Researcher: How does a nanobody grip a surface where greasy strand side chains lie among polar loops and charged groups? The target is a cystatin domain-containing protein from Selenomonas.

Target sequence: MQVSAAEAVTQAQPVRVQAAVEHVDGGWAVQQGRTALNRHVKQVFNKALDGLVGADYEPVALLGTQVVAGKNYAILCRITPTVLHPVTHWGVAYVYEDLQGNAKLLEVKDLELGY

Starting nanobody: QVQLVESGGGLVQAGGSLRLSCAVSGRISDINLMGWFRQAPGKEREFVATILWGVGFTLYADSVKGRFTISRDTAKNMVFLQMNSLKIEDTALYYCAVSTFFSPDYLGSRDGYSYWGQGTQVTVSS

The predicted pose of the binder on its target:
């Protein structure tokens, strides 16, 4: 099952450890002891989400990275839909950065919190 | 073997405060998340709060936001839950939980957590 940046694609829940990304060749490294986001990660995020419409995506924490041919990032975001009376919610943006520094949004998955 | 031990539960009047503690003992690898869930009689276990262990970012269920505060002591592998302005509906068995795997999609879900404590009872009376 592939996940696309253009449309949200629902992926089956049994792959929880794999973090719902296309590239599972290496393990994920959980972000440790550092500020949530540095300048480079923010730039990668902004490039990957450039042109995305329908909501504002505010990156708030880097959750982890995965080494591929390049790097994958899992970034916690606050999501505010572009509507008259928005309800802000949480999501995770999965972003790929290639070896040339190009960035691509792989998917955004909404989080369920607070039940 | 890994064990989670909660403490700090008890009986408290509505409007009061309690502070829960949880310690991880035994051999444990990387902690990714440490948090709190609760279960009232006849209800499903529900998310309360979690802390992203590495970066310290905190997430809360809407029902407790502004009243509860999660914090951590990374040196002692402990997490705390300060509960203020307690309500009768906060009555529940409170569980500490730890995730040792990367599960960013499940930060507020039971399925995102590897190890669980036995729970500490919080009873709020009018």
């Amino acid at each position: 099952m592939q996940v696309s940046a253009a449309e949200a694609v629902t992926q089956a829940q049994p792959v929880r450890v794999q973090a719902a990304v296309e590239h599972v060749d290496g393990g994920w490294a959980v972000q440790q002891g550092r500020t949530a986001l540095n300048r480079h990660v923010k730039q990668v995020f902004n490039k990957a989400l450039d042109g995305l419409v329908g909501a504002d995506y505010e990156p708030v924490a880097l959750l982890g990275t995965q080494v591929v041919a390049g790097k994958n990032y899992a970034i916690l975001c606050r999501i505010t839909p572009t509507v008259l009376h928005p309800v802000t919610h949480w999501g995770v943006a999965y972003v790929y950065e290639d070896l040339q520094g190009n960035a691509k949004l792989l998917e955004v998955k909404d989080l369920e919190l607070g039940y | 073997q890994v064990q989670l031990v909660e403490s700090g539960g008890g009986l408290v009047q509505a409007g009061g405060s309690l502070r829960l503690s949880c310690a991880v003992s035994g051999r444990i690898s990387d902690i990714n998340l440490m948090g709190w869930f609760r279960q009232a009689p006849g209800k499903e276990r529900e998310f309360v709060a979690t802390i992203l262990w590495g970066v310290g970012f905190t997430l809360y269920a809407d029902s407790v936001k502004g009243r509860f505060t999660i914090s951590r002591d990374t040196a002692k592998n402990m997490v705390f839950l300060q509960m203020n302005s307690l309500k009768i509906e906060d009555t529940a068995l409170y569980y500490c939980a730890v995730s040792t795997f990367f599960s960013p999609d499940y930060l507020g879900s039971r399925d995102g957590y590897s190890y669980w404590g036995q729970g500490t009872q919080v009873t709020v009376s009018s």

Modeller: It has to cover the nonpolar patches while leaving polar groups a partner or access to water. Every effect described here comes from comparing predicted interfaces, so structures and outcomes are computed, not measured. Numbering is sequential along each chain, with no antibody scheme.

Researcher: The first step combines Asn32Ser in CDR1 with Gly54Pro and Val55Thr in CDR2. What happens?

Modeller: The combination is favored by the calculation and becomes the incumbent, the design that further substitutions build on. Ser32 keeps asparagine's contact with target Val30. Pro54 gives up glycine's backbone hydrogen bond to target Gly33 and rests against Val30 and Gln32. Thr55 retains target Gln31 and adds Gln32.

The pose shifts too: binder Leu52 gains target Val30, binder Pro104 trades target Val92 for Trp28 and Ala74, and binder Phe57 and Phe102 lose target Trp90 and Gly64, respectively. Proline may stiffen the loop and threonine may suit the glutamines, but no substitution can be credited alone.

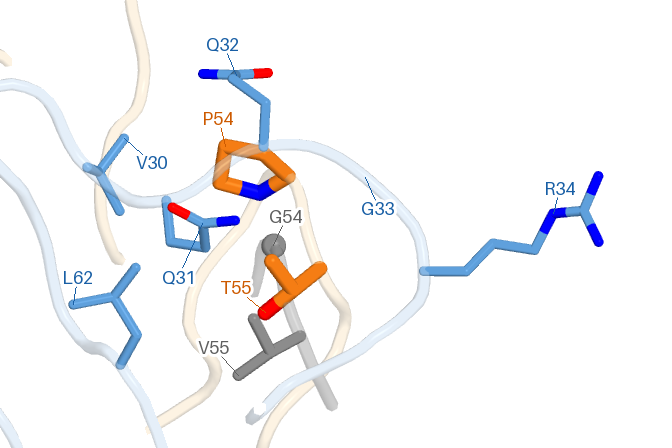
Val55Thr and Gly54Pro near target Val30, Gln31 and Gln32, with old side chains gray, new ones orange and target residues blue. In every panel, a dashed line is a polar contact in that particular model; some don't hold up in repeat predictions, and the text doesn't count them.

Researcher: What about Leu107Val in CDR3?

Modeller: It is predicted to be tolerated, with no real gain, so the incumbent keeps leucine. The shorter valine still meets target Leu111 but loses Leu63, suggesting that the extra reach matters little.

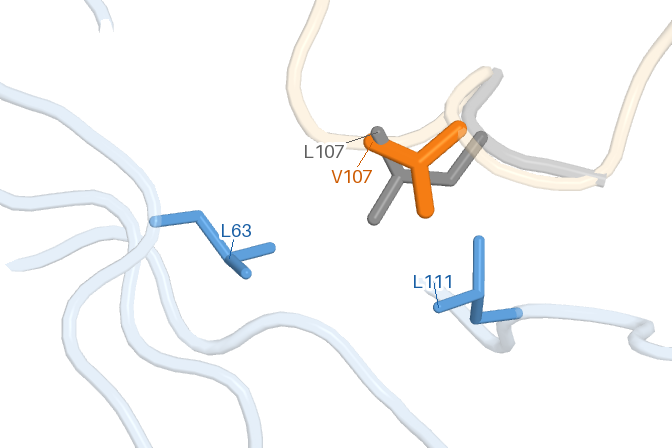
Leu107Val beside target Leu63 and Leu111.

Researcher: And Phe57Arg and Leu59Phe in CDR2, with Phe102Pro in CDR3?

Modeller: This is a far poorer predicted binder, and it is dropped. In the incumbent, Phe57 covers target Val60, Ala61 and Leu76, Leu59 meets target Trp90, and Phe102 lies against target Trp28, Ala29, Val30 and Leu63. The variant cannot be placed reliably, so its contacts are unknown. Taking aromatic rings off nonpolar patches while introducing a charge is a plausible cause.

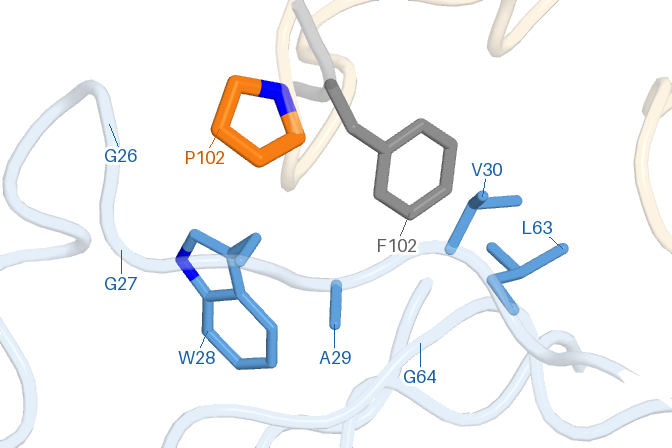
Phe102Pro laid onto the incumbent's pose, near target Trp28, Val30 and Leu63.

Researcher: How does Thr55Val fare with the CDR3 substitutions Ser99Ala and Ser103Asn?

Modeller: The calculation strongly disfavors them, and no dependable pose emerges. Valine removes the hydroxyl beside target Gln31 and Gln32. Binder Ser99 has no steady partner and Ser103 only grazes target Asp25, though either could influence the loop's shape.

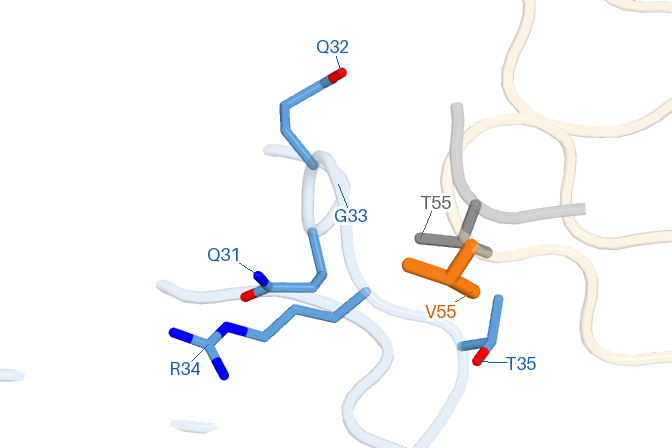
Thr55Val near target Gln31, Gln32 and Thr35.

Researcher: What of Pro54Val, Leu107Phe and Gly108Ser?

Modeller: Together they are predicted to be very damaging, leaving the binding position uncertain. The proline against target Val30 and Gln32 goes, and a bulkier ring replaces the leucine on target Leu63 and Leu111. CDR3's Gly108, which skims target Glu112 and Leu113, gains a side chain. Crowding or altered backbone preferences could be responsible.

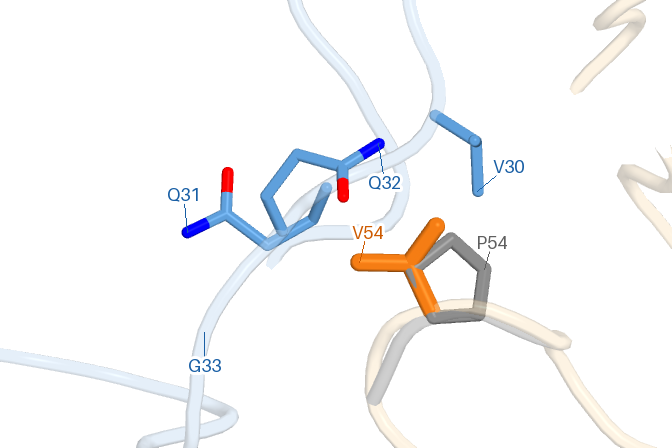
Pro54Val laid onto the incumbent's pose, near target Val30 and Gln32.

Researcher: Suppose Thr55Val comes with Phe102Leu and Ser103Phe.

Modeller: That gives a much poorer predicted binder, with no trustworthy placement. Leucine may cover the patch around target Trp28 less well than phenylalanine, and a large ring at binder position 103 may not suit nearby target Asp25. Neither effect can be separated from the change at 55.

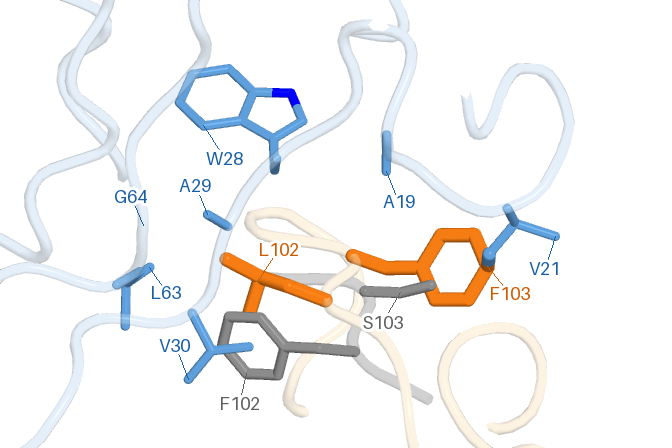
Phe102Leu and Ser103Phe with target Trp28, Val30 and Leu63.

Researcher: And Pro54Gly, Thr55Val and Ser103Asn?

Modeller: This step is heavily disfavored by the calculation. It restores the starting CDR2 residues facing the target's Val30 to Gly33 loop, yet gives no reliable pose. Since the starting design does dock with them, Asn103 or their pairing with Ser32 may contribute.

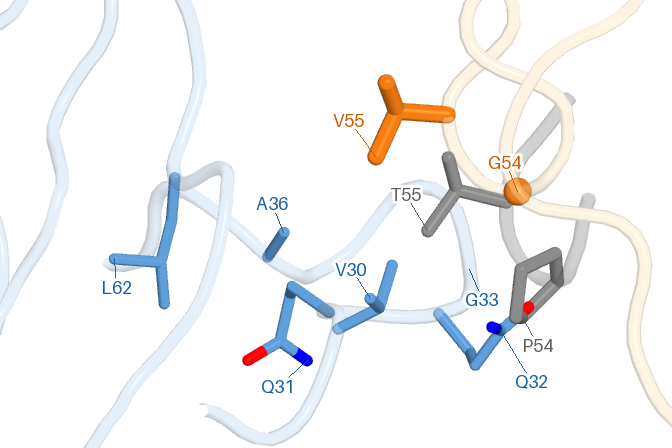
Thr55Val and Pro54Gly near target Val30 through Gly33.

Researcher: What comes of Leu59Tyr, Pro104Gly and Gly108Ile?

Modeller: They are predicted to be severely damaging, and the pose is unresolved. The incumbent's Pro104 sits against target Trp28, Ala74 and Tyr94. Glycine would remove that ring and probably loosen CDR3, although added bulk at binder positions 59 and 108 could also matter.

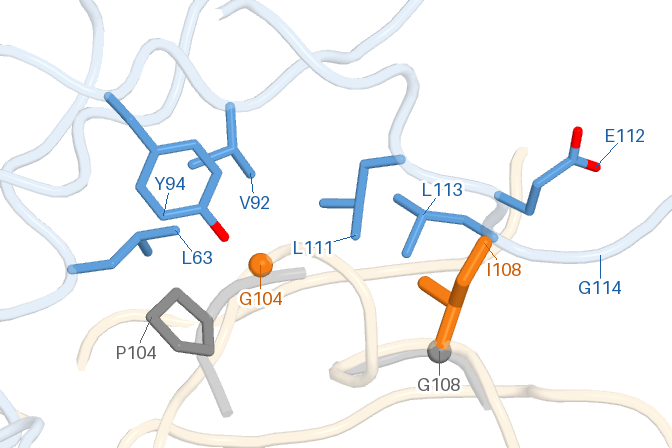
Pro104Gly and Gly108Ile laid onto the incumbent's pose, near target Tyr94, Glu112 and Leu113.

Researcher: How about Leu59Thr, Phe102Leu and Gly108Ala?

Modeller: The result is a far poorer predicted binder that cannot be positioned with confidence. Threonine offers target Trp90 less nonpolar surface, and the ring against target Trp28 is gone again. Suspicion falls on Phe102Leu, but here too it has company.

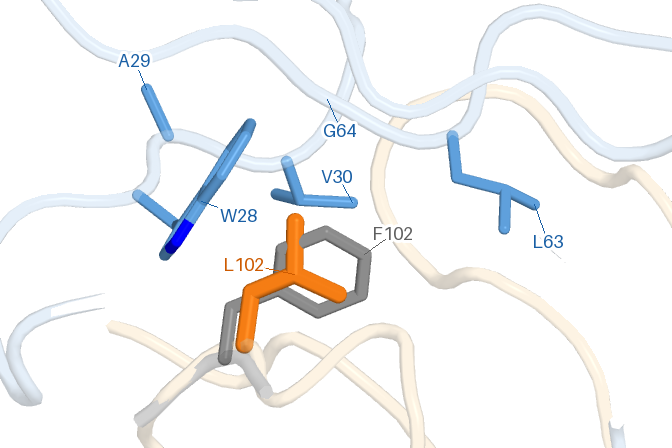
Phe102Leu laid onto the incumbent's pose, near target Trp28, Val30 and Leu63.

Researcher: And Pro54Ser and Thr55Val, with Arg110Ala in CDR3?

Modeller: The calculation disfavors this set sharply and settles on no credible pose. Binder Arg110 has no lasting target contact, whereas Pro54 and Thr55 together cover target Val30, Gln31 and Gln32. Disturbing that fit is a reasonable explanation, though an indirect role for the arginine is possible.

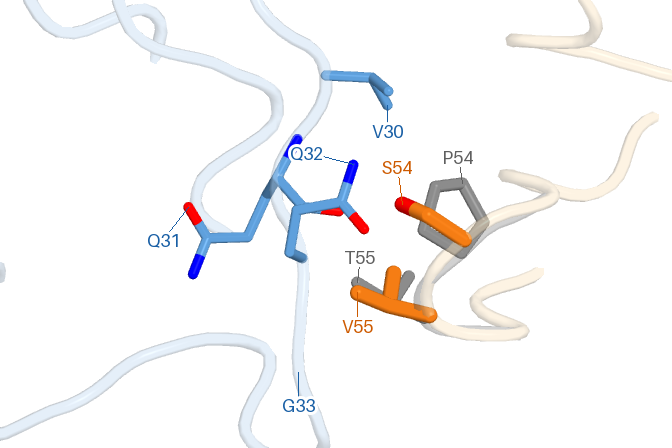
Thr55Val and Pro54Ser laid onto the incumbent's pose, near target Val30 through Gly33.

Researcher: What does Tyr106Arg in CDR3 do alone?

Modeller: It is predicted to be advantageous and joins the incumbent. Tyrosine and arginine both merely brush target Leu111, so the contacts do not explain the gain. A flexible, charged side chain may suit this marginal position better than an aromatic one.

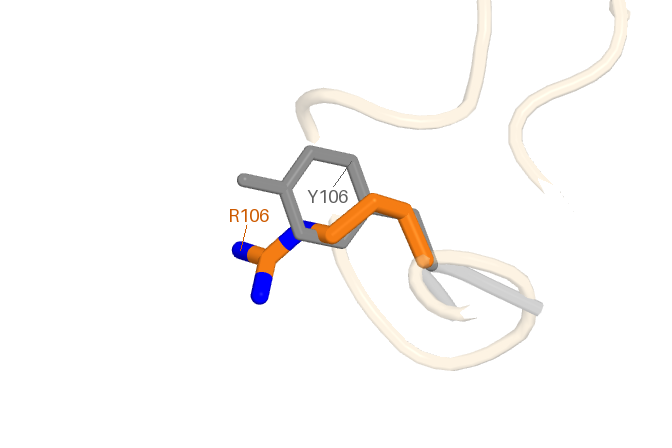
Tyr106Arg, with no target residue close enough to be drawn.

Researcher: And its neighbor, Asp105Phe?

Modeller: That makes a poorer predicted binder, so aspartate stays. Phenylalanine still lies against target Val92, Tyr94 and Lys109, but loses the hydrogen bonding to Tyr94 and the salt bridge with Lys109. Binder Pro104 also loses target Tyr94. A new salt bridge from binder Arg106 to target Asp25 apparently does not compensate, suggesting that this spot rewards polar pairing over bulk.

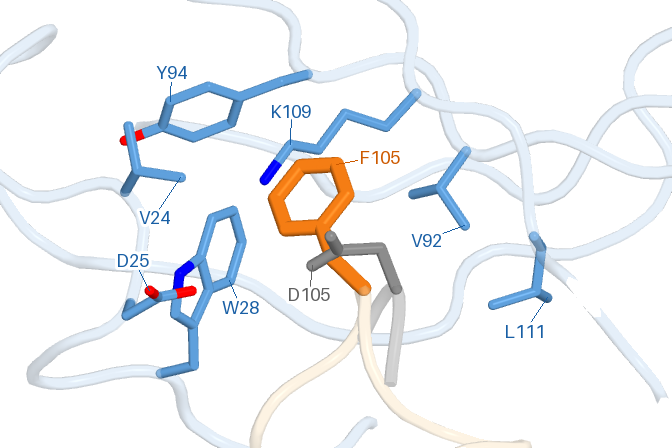
Asp105Phe among target Val92, Tyr94 and Lys109.

Researcher: What about Arg106Trp?

Modeller: It is strongly disfavored by the calculation, and arginine is retained. Both make only glancing contact with target Leu111, which leaves the loss unexplained. Arginine does outrank both aromatics here, consistent with a preference for charge or easy hydration.

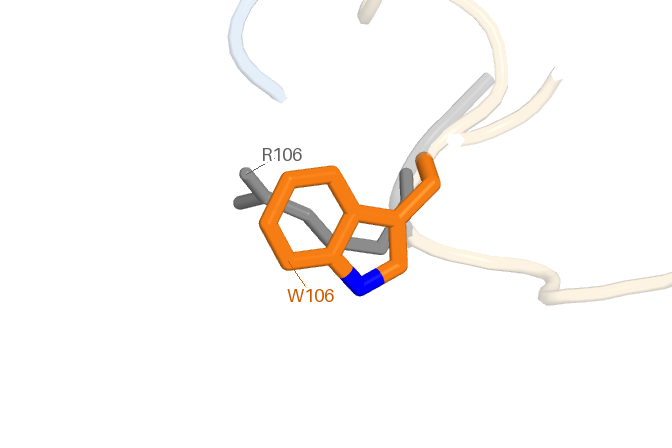
Arg106Trp, with no target residue close enough to be drawn.

Researcher: And Phe101Ile in CDR3?

Modeller: The calculation is essentially indifferent, and the incumbent stands. Neither side chain holds a steady target contact, which probably explains why the swap is tolerated.

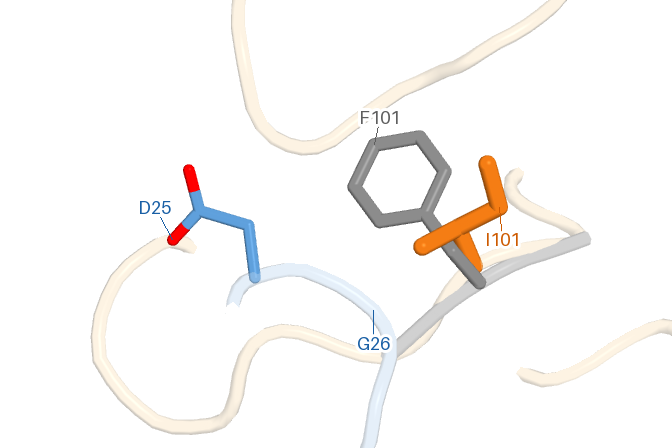
Phe101Ile with target Asp25 and Gly26.

Researcher: How do Ser32Gln, Pro54Phe and Phe102Met fare?

Modeller: They are predicted to be damaging and are not kept. Gln32 still meets target Val30, but Phe54 leaves target Val30 and Gln32 and only skims Gly33 and Arg34. Met102 holds target Val30 and Leu63 while losing Trp28 and Ala29. Binder Leu52 and Thr55 also lose contacts on that target loop, while Phe57, Leu59 and Pro104 gain target Trp90, Leu76 and Leu63, respectively. A looser fit along the loop may outweigh those gains.

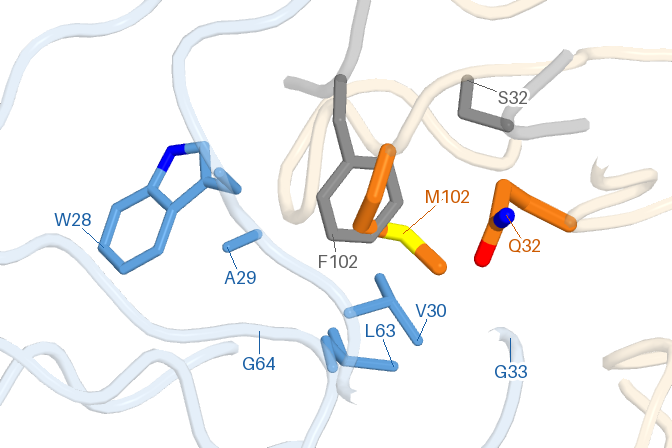
Phe102Met and Ser32Gln near target Trp28, Ala29, Val30 and Leu63.

Researcher: Which design is best overall?

Modeller: The one carrying Asn32Ser, Gly54Pro, Val55Thr and Tyr106Arg. It is a far better predicted binder than the start, although confidence in its modelled interface is only moderate.

Final nanobody: QVQLVESGGGLVQAGGSLRLSCAVSGRISDISLMGWFRQAPGKEREFVATILWPTGFTLYADSVKGRFTISRDTAKNMVFLQMNSLKIEDTALYYCAVSTFFSPDRLGSRDGYSYWGQGTQVTVSS

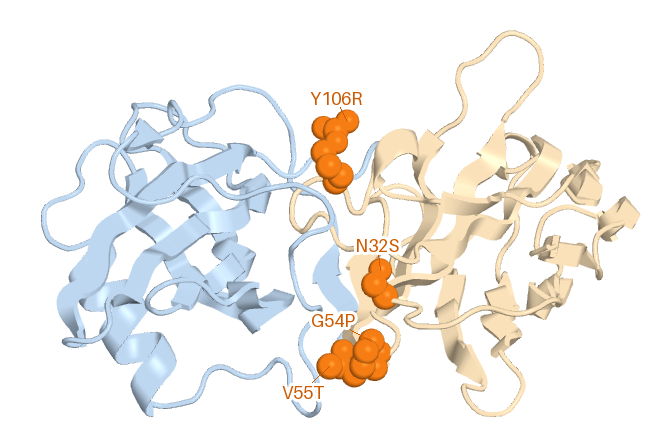
The final complex, with the target pale blue, the binder pale orange and side chains that differ from the start as orange spheres.

Researcher: So what does this target want from a binder?

Modeller: The predictions favor compact residues along the target's Val30 to Thr35 loop, with binder Ser32, Pro54 and Thr55 supported as a group. They also favor nonpolar cover: Phe102 and Pro104 around target Trp28, Leu52 on target Val30 and Leu63, Phe57 on target Ala61 and Leu76, and Phe47 and Leu59 on target Leu113. Those assignments rest on contacts and, for some, combined substitutions.

Single substitutions give clearer evidence. They favor aspartate at binder position 105, pairing with target Tyr94 and Lys109, and arginine at 106. Position 107 accepts leucine or valine against target Leu111, and 101 accepts phenylalanine or isoleucine. The predictions argue against phenylalanine at 105, aromatics at 106, especially tryptophan, and combinations that strip out the prolines at 54 and 104, the threonine at 55 or the ring at 102.